# Shaping a minibinder against a clostridial thioredoxin

The target was a thioredoxin from Clostridia, one of a family of small proteins that carry out thiol–disulfide exchange.

Target sequence: MTPVTITKENFAELVERAEKPVLVDFWAPWCVYCRRIGPAVDQIAQQYDGQLVVGKVNIDEQPELEERFQVDTIPTLLLFRNGQAGEPLIAPGSKAQIVDWAGL

Starting binder, 70 residues: SVIERIAERLARKIDEDPRKAFEEALSDFNEELVRARSRSGSGRAEMLRMLKEHRRRLKEQYREWKRRNQ

This is the structural model for those sequences.
């Protein structure tokens, strides 16, 4: 499973009404740290398929979502359960850090 | 200041390749935000506020530029 693209138009369906947890990666093409951690996010999407959904929000294209979740530093990861995000993980350095933070 | 250095680089490059200039400046601000968040001590909160404000304004400028040049 590859990460799904999340937009302001599909956020309610893909995240708010999701039955499984949704790990959301807020990123941008110009972001060096985002590029470094992208493969780890992709691996998590594949490894934990069936346990959670992984989605990505491009903040260049989704200013409304960036503002709504007060994302001011990228990459920022949020884990949504029943439409509610927990504490953010900002600029993680490894897959292991993400897995530990997410409780996987 | 680091903010002035980012602004100067943007100003030098904006006429030659505006997209690249905007994106490099946004990347620079984001890197400084990551660095500032990992520090502790006095002045951290003010630096974060300044960096966030400049990045936000720059993103708005980049979006506006894209609309006019599409």
């Amino acid at each position: 499973m590859t990460p799904v693209t999340i937009t302001k138009e599909n956020f309610a369906e893909l995240v708010e009404r999701a039955e499984k947890p949704v790990l959301v990666d807020f990123w941008a093409p110009w972001c060096v740290y985002c590029r470094r951690i992208g493969p780890a996010v992709d691996q998590i999407a594949q490894q934990y398929d069936g346990q959670l959904v992984v989605g990505k929000v491009n903040i260049d294209e989704q200013p409304e979502l960036e503002e709504r979740f007060q994302v001011d530093t990228i990459p920022t990861l949020l884990l949504f359960r029943n439409g509610q995000a927990g504490e953010p993980l900002i600029a993680p350095g490894s897959k292991a850090q993400i897995v530990d933070w997410a409780g996987l | 200041s680091v903010i002035e250095r980012i602004a100067e680089r943007l100003a030098r490059k904006i006429d030659e390749d505006p997209r690249k200039a905007f994106e490099e400046a946004l990347s620079d601000f984001n890197e400084e935000l990551v660095r500032a968040r990992s520090r502790s001590g006095s002045g951290r909160a003010e630096m974060l506020r300044m960096l966030k404000e400049h990045r936000r304004r720059l993103k708005e400028q980049y979006r506006e530029w894209k609309r006019r040049n599409q």

The site spanned the target's Trp30–Tyr33 segment, the largely acidic stretch from Ile59 to Glu66, and loops bearing Val71–Ile74 and Ile90–Ala91. The binder faced it with its second and third helices.

Every structure and ranking here came from computation, not experiment. Each design carried one binder mutation and was compared with the template, the best design up to that point. Residues belong to the binder unless marked as the target's.

## 1. p.Glu23Asp

The p.Glu23Asp design ranked worse than the starting template. Glu23, in helix 2, lay against target Trp30, near the like charge of target Asp60. The shorter aspartate kept the tryptophan contact and avoided that repulsion, so the contacts did not explain the decline.

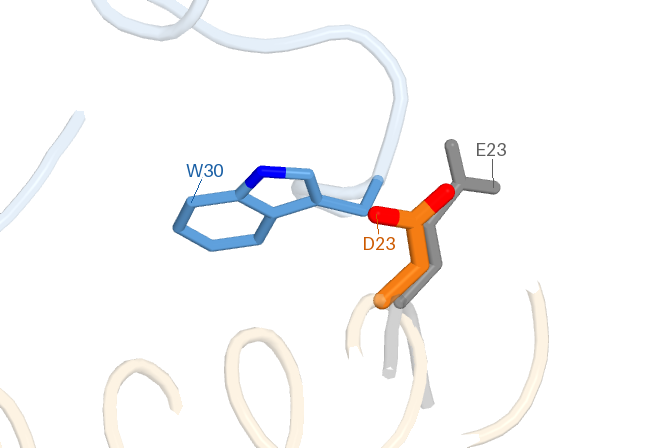
p.Glu23Asp beside target Trp30, with the old side chain gray, the new one orange and the target blue. Throughout, dashed lines are the polar contacts of just the one model drawn; the discussion ignores those that don't recur across predictions.

## 2. p.Arg37Tyr

With p.Arg37Tyr, the design ranked worse. Arg37, in helix 2, formed a salt bridge with target Asp72, hydrogen-bonded to target Thr73 and rested against target Thr73 and Ile90. Tyrosine preserved only the packing, suggesting that the long, charged arginine supplied useful polar interactions.

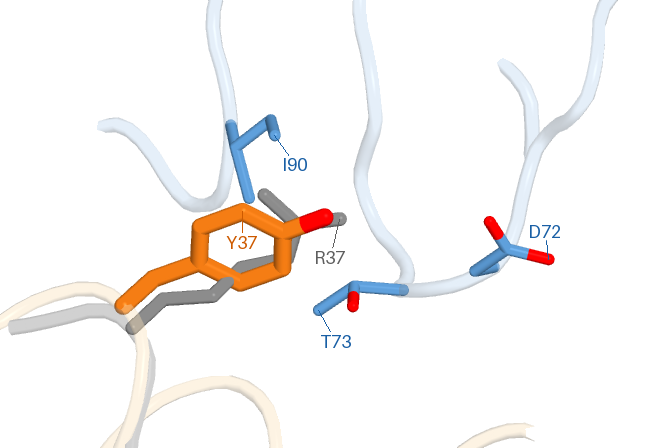
p.Arg37Tyr with target Asp72, Thr73 and Ile90.

## 3. p.Arg63Tyr

A worse ranking followed p.Arg63Tyr. Arg63, in helix 3, had leaned on target Pro63, whereas tyrosine merely grazed target Asp60. A flexible cation probably suited this acidic stretch better than a rigid, neutral ring.

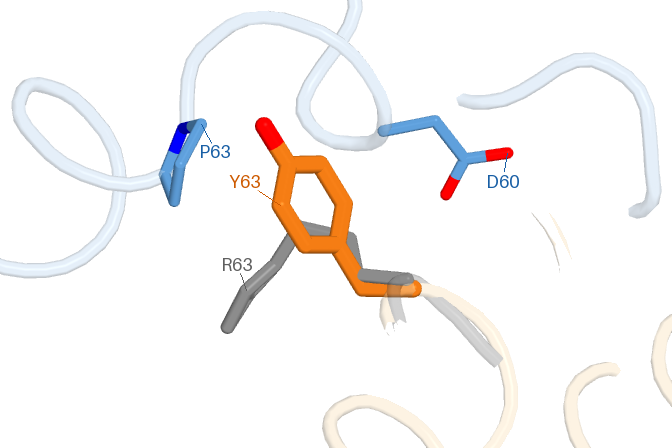
p.Arg63Tyr with target Asp60 and Pro63.

## 4. p.Lys20Glu

The p.Lys20Glu mutation left the ranking essentially unchanged, and the template stood. Neither side chain at this helix 2 position made lasting contact with the target, which probably explained why a charge reversal was tolerated.

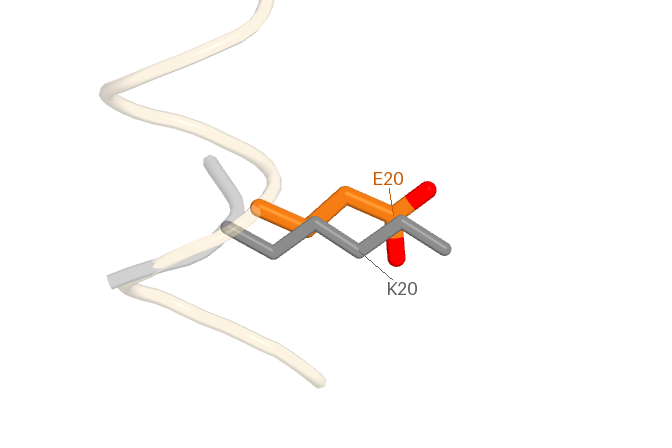
p.Lys20Glu, with no target residue near enough to be drawn.

## 5. p.Glu23Lys

The design carrying p.Glu23Lys ranked worse. Lysine still touched target Trp30 and removed the like-charge pairing with target Asp60, but formed no salt bridge. As with aspartate, relieving an apparent repulsion did not help, for reasons the contacts left unclear.

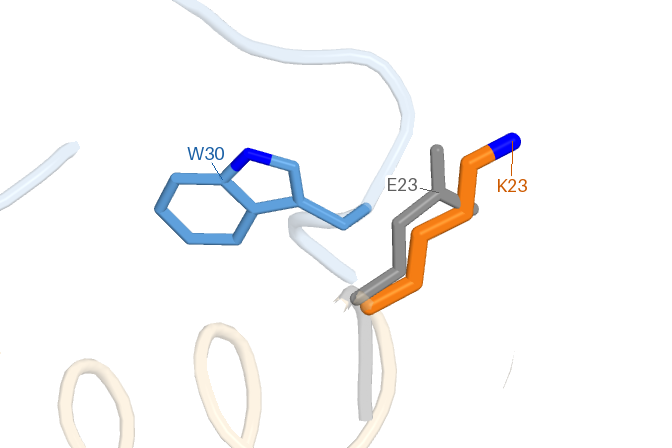
p.Glu23Lys beside target Trp30.

## 6. p.Lys52Ala

With p.Lys52Ala, the design ranked better and became the template. Lys52, in helix 3, had both touched target Asp72 and formed a salt bridge with it. Alanine kept only the touch, while Lys59 gained packing against target Ile59. The smaller side chain may have let the helix settle more comfortably, outweighing the lost ion pair.

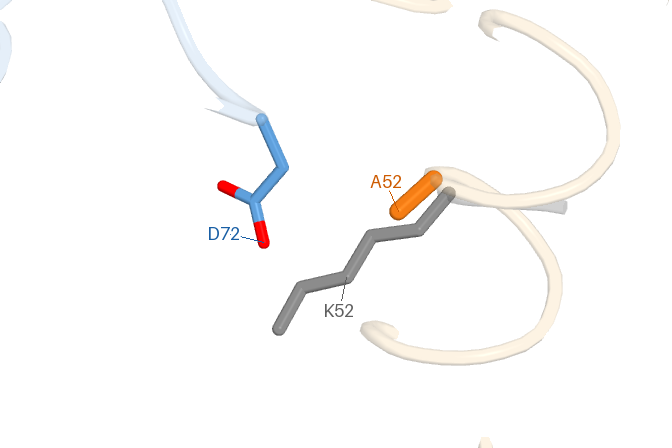
p.Lys52Ala beside target Asp72.

## 7. p.Leu26Phe

The p.Leu26Phe design ranked worse than the new template. Both side chains met target Trp30 from helix 2. With phenylalanine, however, Ser27 lost its hydrogen bond to that tryptophan's backbone, and Lys59 lost its packing and backbone hydrogen bond at target Ile59. The larger ring may have shifted the binder's seating.

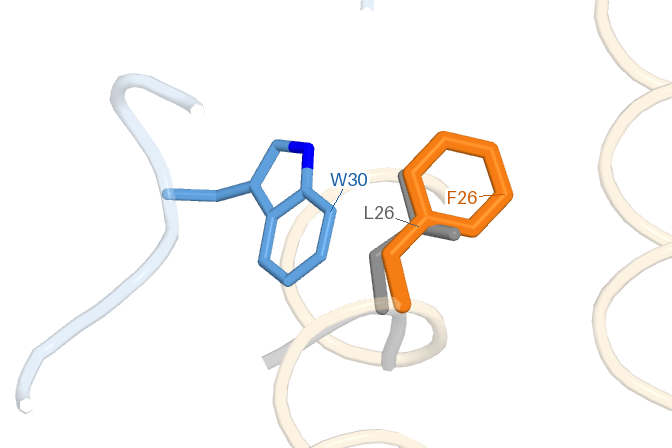
p.Leu26Phe beside target Trp30.

## 8. p.Leu26Ile

Introducing p.Leu26Ile gave a design that ranked worse. Isoleucine maintained contact with target Trp30, but Lys59 again lost its hydrogen bond and packing at target Ile59. Since isoleucine matches leucine in size but branches nearer the backbone, shape seemed to matter here as well as hydrophobicity.

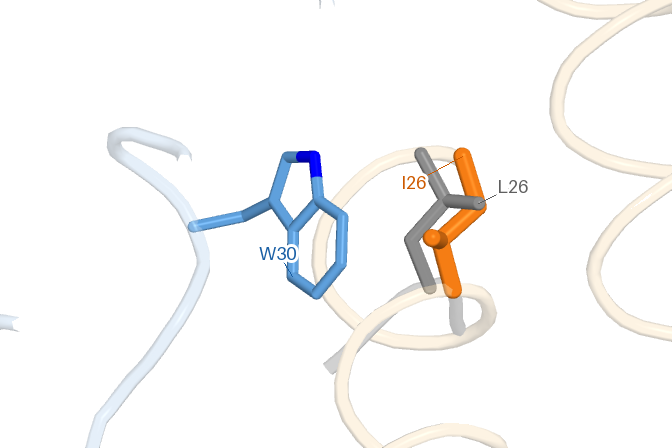
p.Leu26Ile beside target Trp30.

## 9. p.Glu31Gln

After p.Glu31Gln, the design ranked about level with the template, which was retained. Glu31, in helix 2, only brushed target Val32 and Tyr33, and glutamine brushed Tyr33 alone. Charge apparently mattered little at so light a contact.

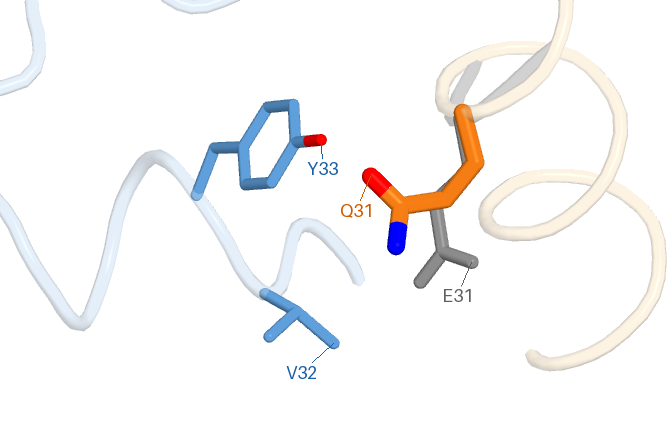
p.Glu31Gln with target Val32 and Tyr33.

## 10. p.Ser27Ile

The p.Ser27Ile design ranked worse. Ser27, in helix 2, sat against target Trp30 and hydrogen-bonded to its backbone. Isoleucine retained the packing but had no polar group to offer, so the missing bond was a likely cause.

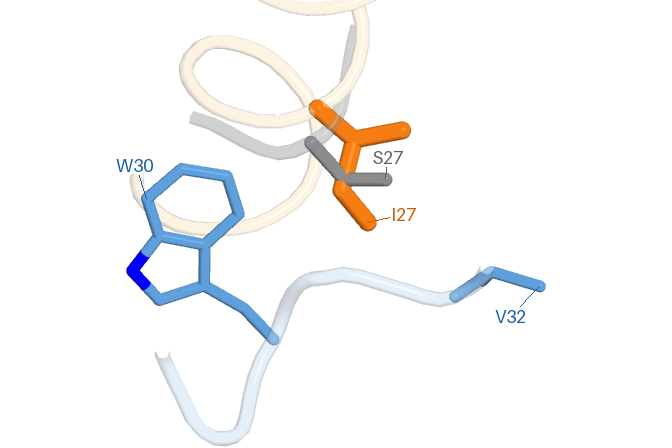
p.Ser27Ile with target Trp30 and Val32.

## 11. p.Val34Thr

With p.Val34Thr, the design ranked far worse. Val34, in helix 2, nestled against target Tyr33 and Ala91, whereas threonine made only faint contact with target Thr73 and Ala91. The two side chains are nearly the same shape, so the likely trouble was a hydroxyl replacing a methyl group at a nonpolar patch.

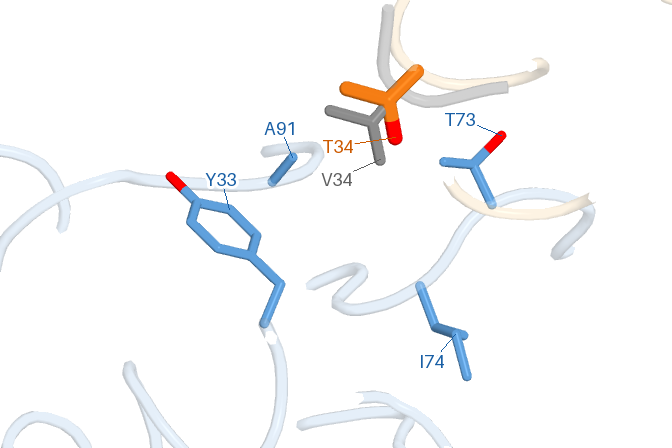
p.Val34Thr with target Tyr33, Thr73, Ile74 and Ala91.

## 12. p.Arg37Ile

A worse ranking came with p.Arg37Ile. Like tyrosine, isoleucine packed against target Thr73 and Ile90 but gave up arginine's hydrogen bond and salt bridge. Arg56 picked up a salt bridge to target Asp72, while Arg55 lost its packing there. Nonpolar contact alone again appeared insufficient at position 37.

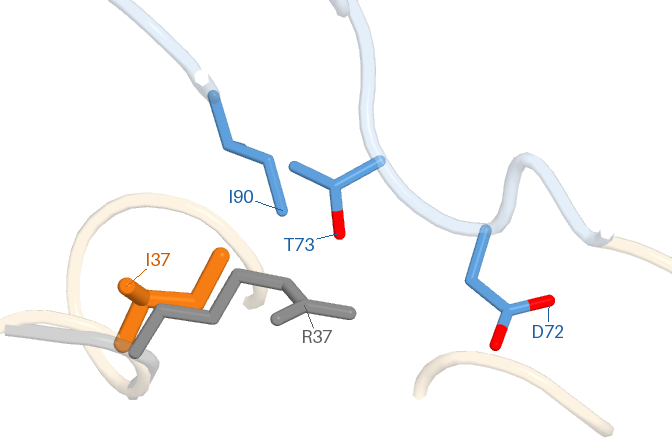
p.Arg37Ile with target Asp72, Thr73 and Ile90.

## 13. p.Lys66Tyr

The design bearing p.Lys66Tyr ranked worse. Lys66, in helix 3, only skimmed target Asp60, and tyrosine made no lasting contact. Ser27 also lost its bond to the backbone of target Trp30, and Lys59 its packing on target Ile59. Even a peripheral positive charge may have helped align the binder with the acidic surface.

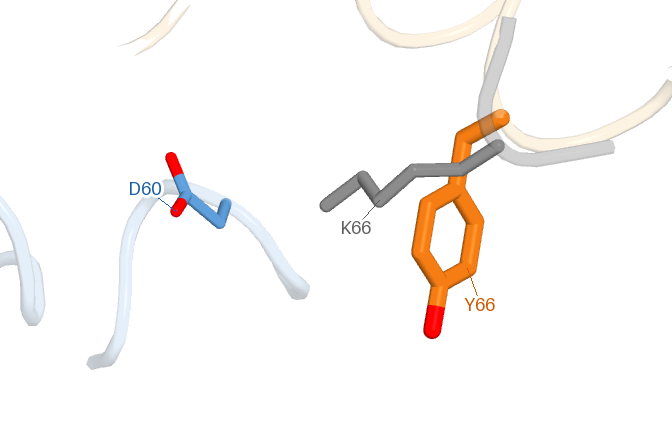
p.Lys66Tyr near target Asp60.

## 14. p.Ser27Asn

The p.Ser27Asn design ranked better and took over as the template, retaining Ala52. Asparagine exchanged serine's hydrogen bond to the backbone of target Trp30 for one to the backbone of target Val32, and packed against both residues. Val34 also gained contact with target Thr73. Together with the isoleucine result, this suggested that position 27 needed a backbone hydrogen bond, and that the amide's longer reach helped.

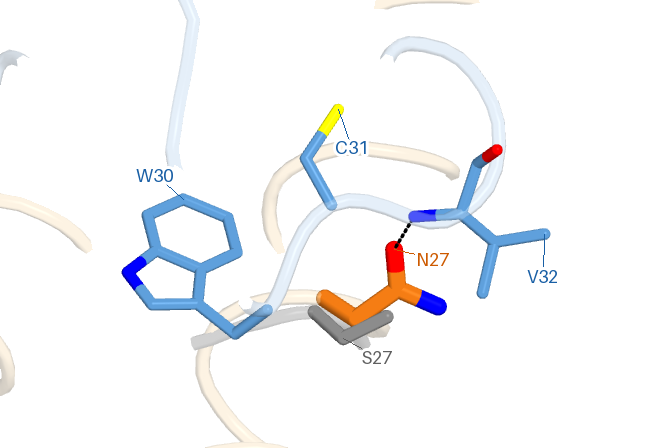
p.Ser27Asn with target Trp30, Cys31 and Val32.

## 15. p.Leu26Phe

On the Asn27 template, p.Leu26Phe ranked worse. Phenylalanine still met target Trp30, but Arg55 lost its packing against target Asp72, and Lys59 its bond to the backbone of target Ile59. That bond vanished with every replacement of Leu26, hinting that leucine helped position helix 3 as well.

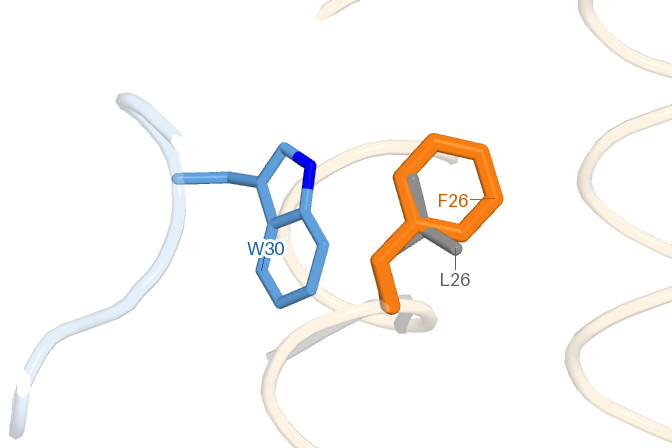
p.Leu26Phe beside target Trp30.

## 16. p.Lys59Gln

With p.Lys59Gln, the design ranked better and became the template. Lys59, in helix 3, had hydrogen-bonded to the backbone of target Ile59 and formed a salt bridge with target Glu66. Glutamine instead hydrogen-bonded to target Asp60.

Arg63 gained bonds to the backbone of target Ile59 and Asp60, and Arg56 a salt bridge to target Asp72. Meanwhile, Arg37 lost its salt bridge to target Asp72, Arg55 its packing there, and Val34 its contact with target Thr73. The gain probably reflected this wider rearrangement, with a neutral amide letting the neighboring arginines find new partners.

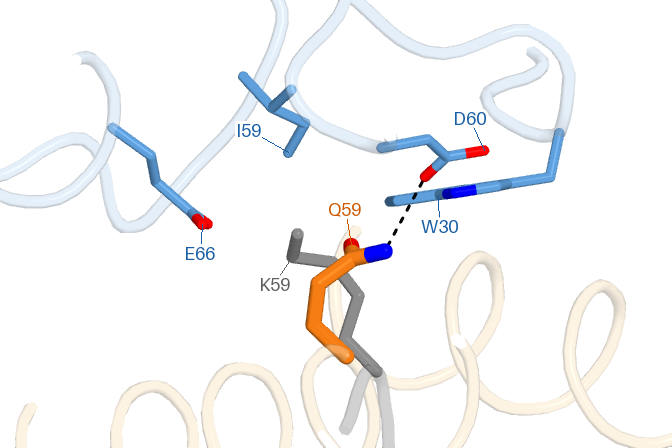
p.Lys59Gln with target Trp30, Ile59, Asp60 and Glu66.

## The final design

The best design combined p.Ser27Asn, p.Lys52Ala and p.Lys59Gln. It ranked far better than the starting binder, and its interface was predicted with confidence.

Final sequence: SVIERIAERLARKIDEDPRKAFEEALNDFNEELVRARSRSGSGRAEMLRMLAEHRRRLQEQYREWKRRNQ

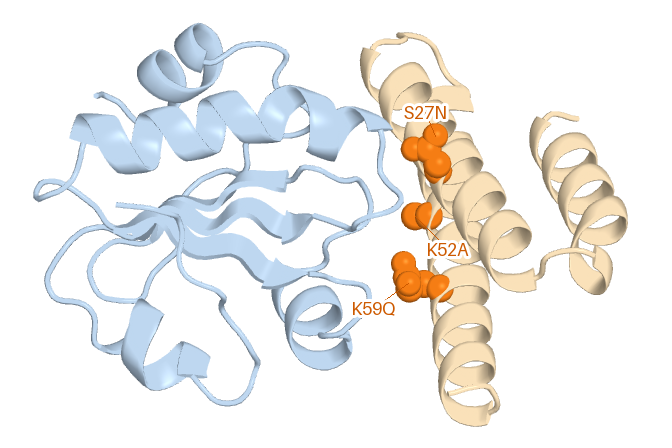
The final complex, with the target pale blue, the binder pale orange and the side chains at 27, 52 and 59 as orange spheres.

## What the target wanted from a binder

Along helix 2, the predictions favored Glu23 and Leu26 against target Trp30, asparagine at 27 to bond to the backbone of target Val32, and nonpolar Val34 against target Tyr33 and Ala91. They also favored Arg37, which combined packing with a hydrogen bond to target Thr73. Asn30, bonded to the backbone of target Ile74, and Leu33, against target Thr73, contributed contacts but were never varied.

Along helix 3, the predictions favored small Ala52 and neutral Gln59 amid positively charged side chains. In the final model, Arg55 and Arg63 paired with target Glu66, the untested Arg55 also bonded to the backbone of target Val71 and Asp72, Arg56 paired with target Asp72, and Lys66 with target Asp60 and Glu61.

The predictions disfavored polar threonine at 34 most strongly. They also argued against aspartate or lysine at 23, a ring or earlier branch at 26, isoleucine at 27, tyrosine or isoleucine at 37, and tyrosine at 63 or 66. The charge changes tried at 20 and 31 made little difference. Charge pairing alone was a poor guide, since two of the retained mutations each removed a lysine that had formed a salt bridge.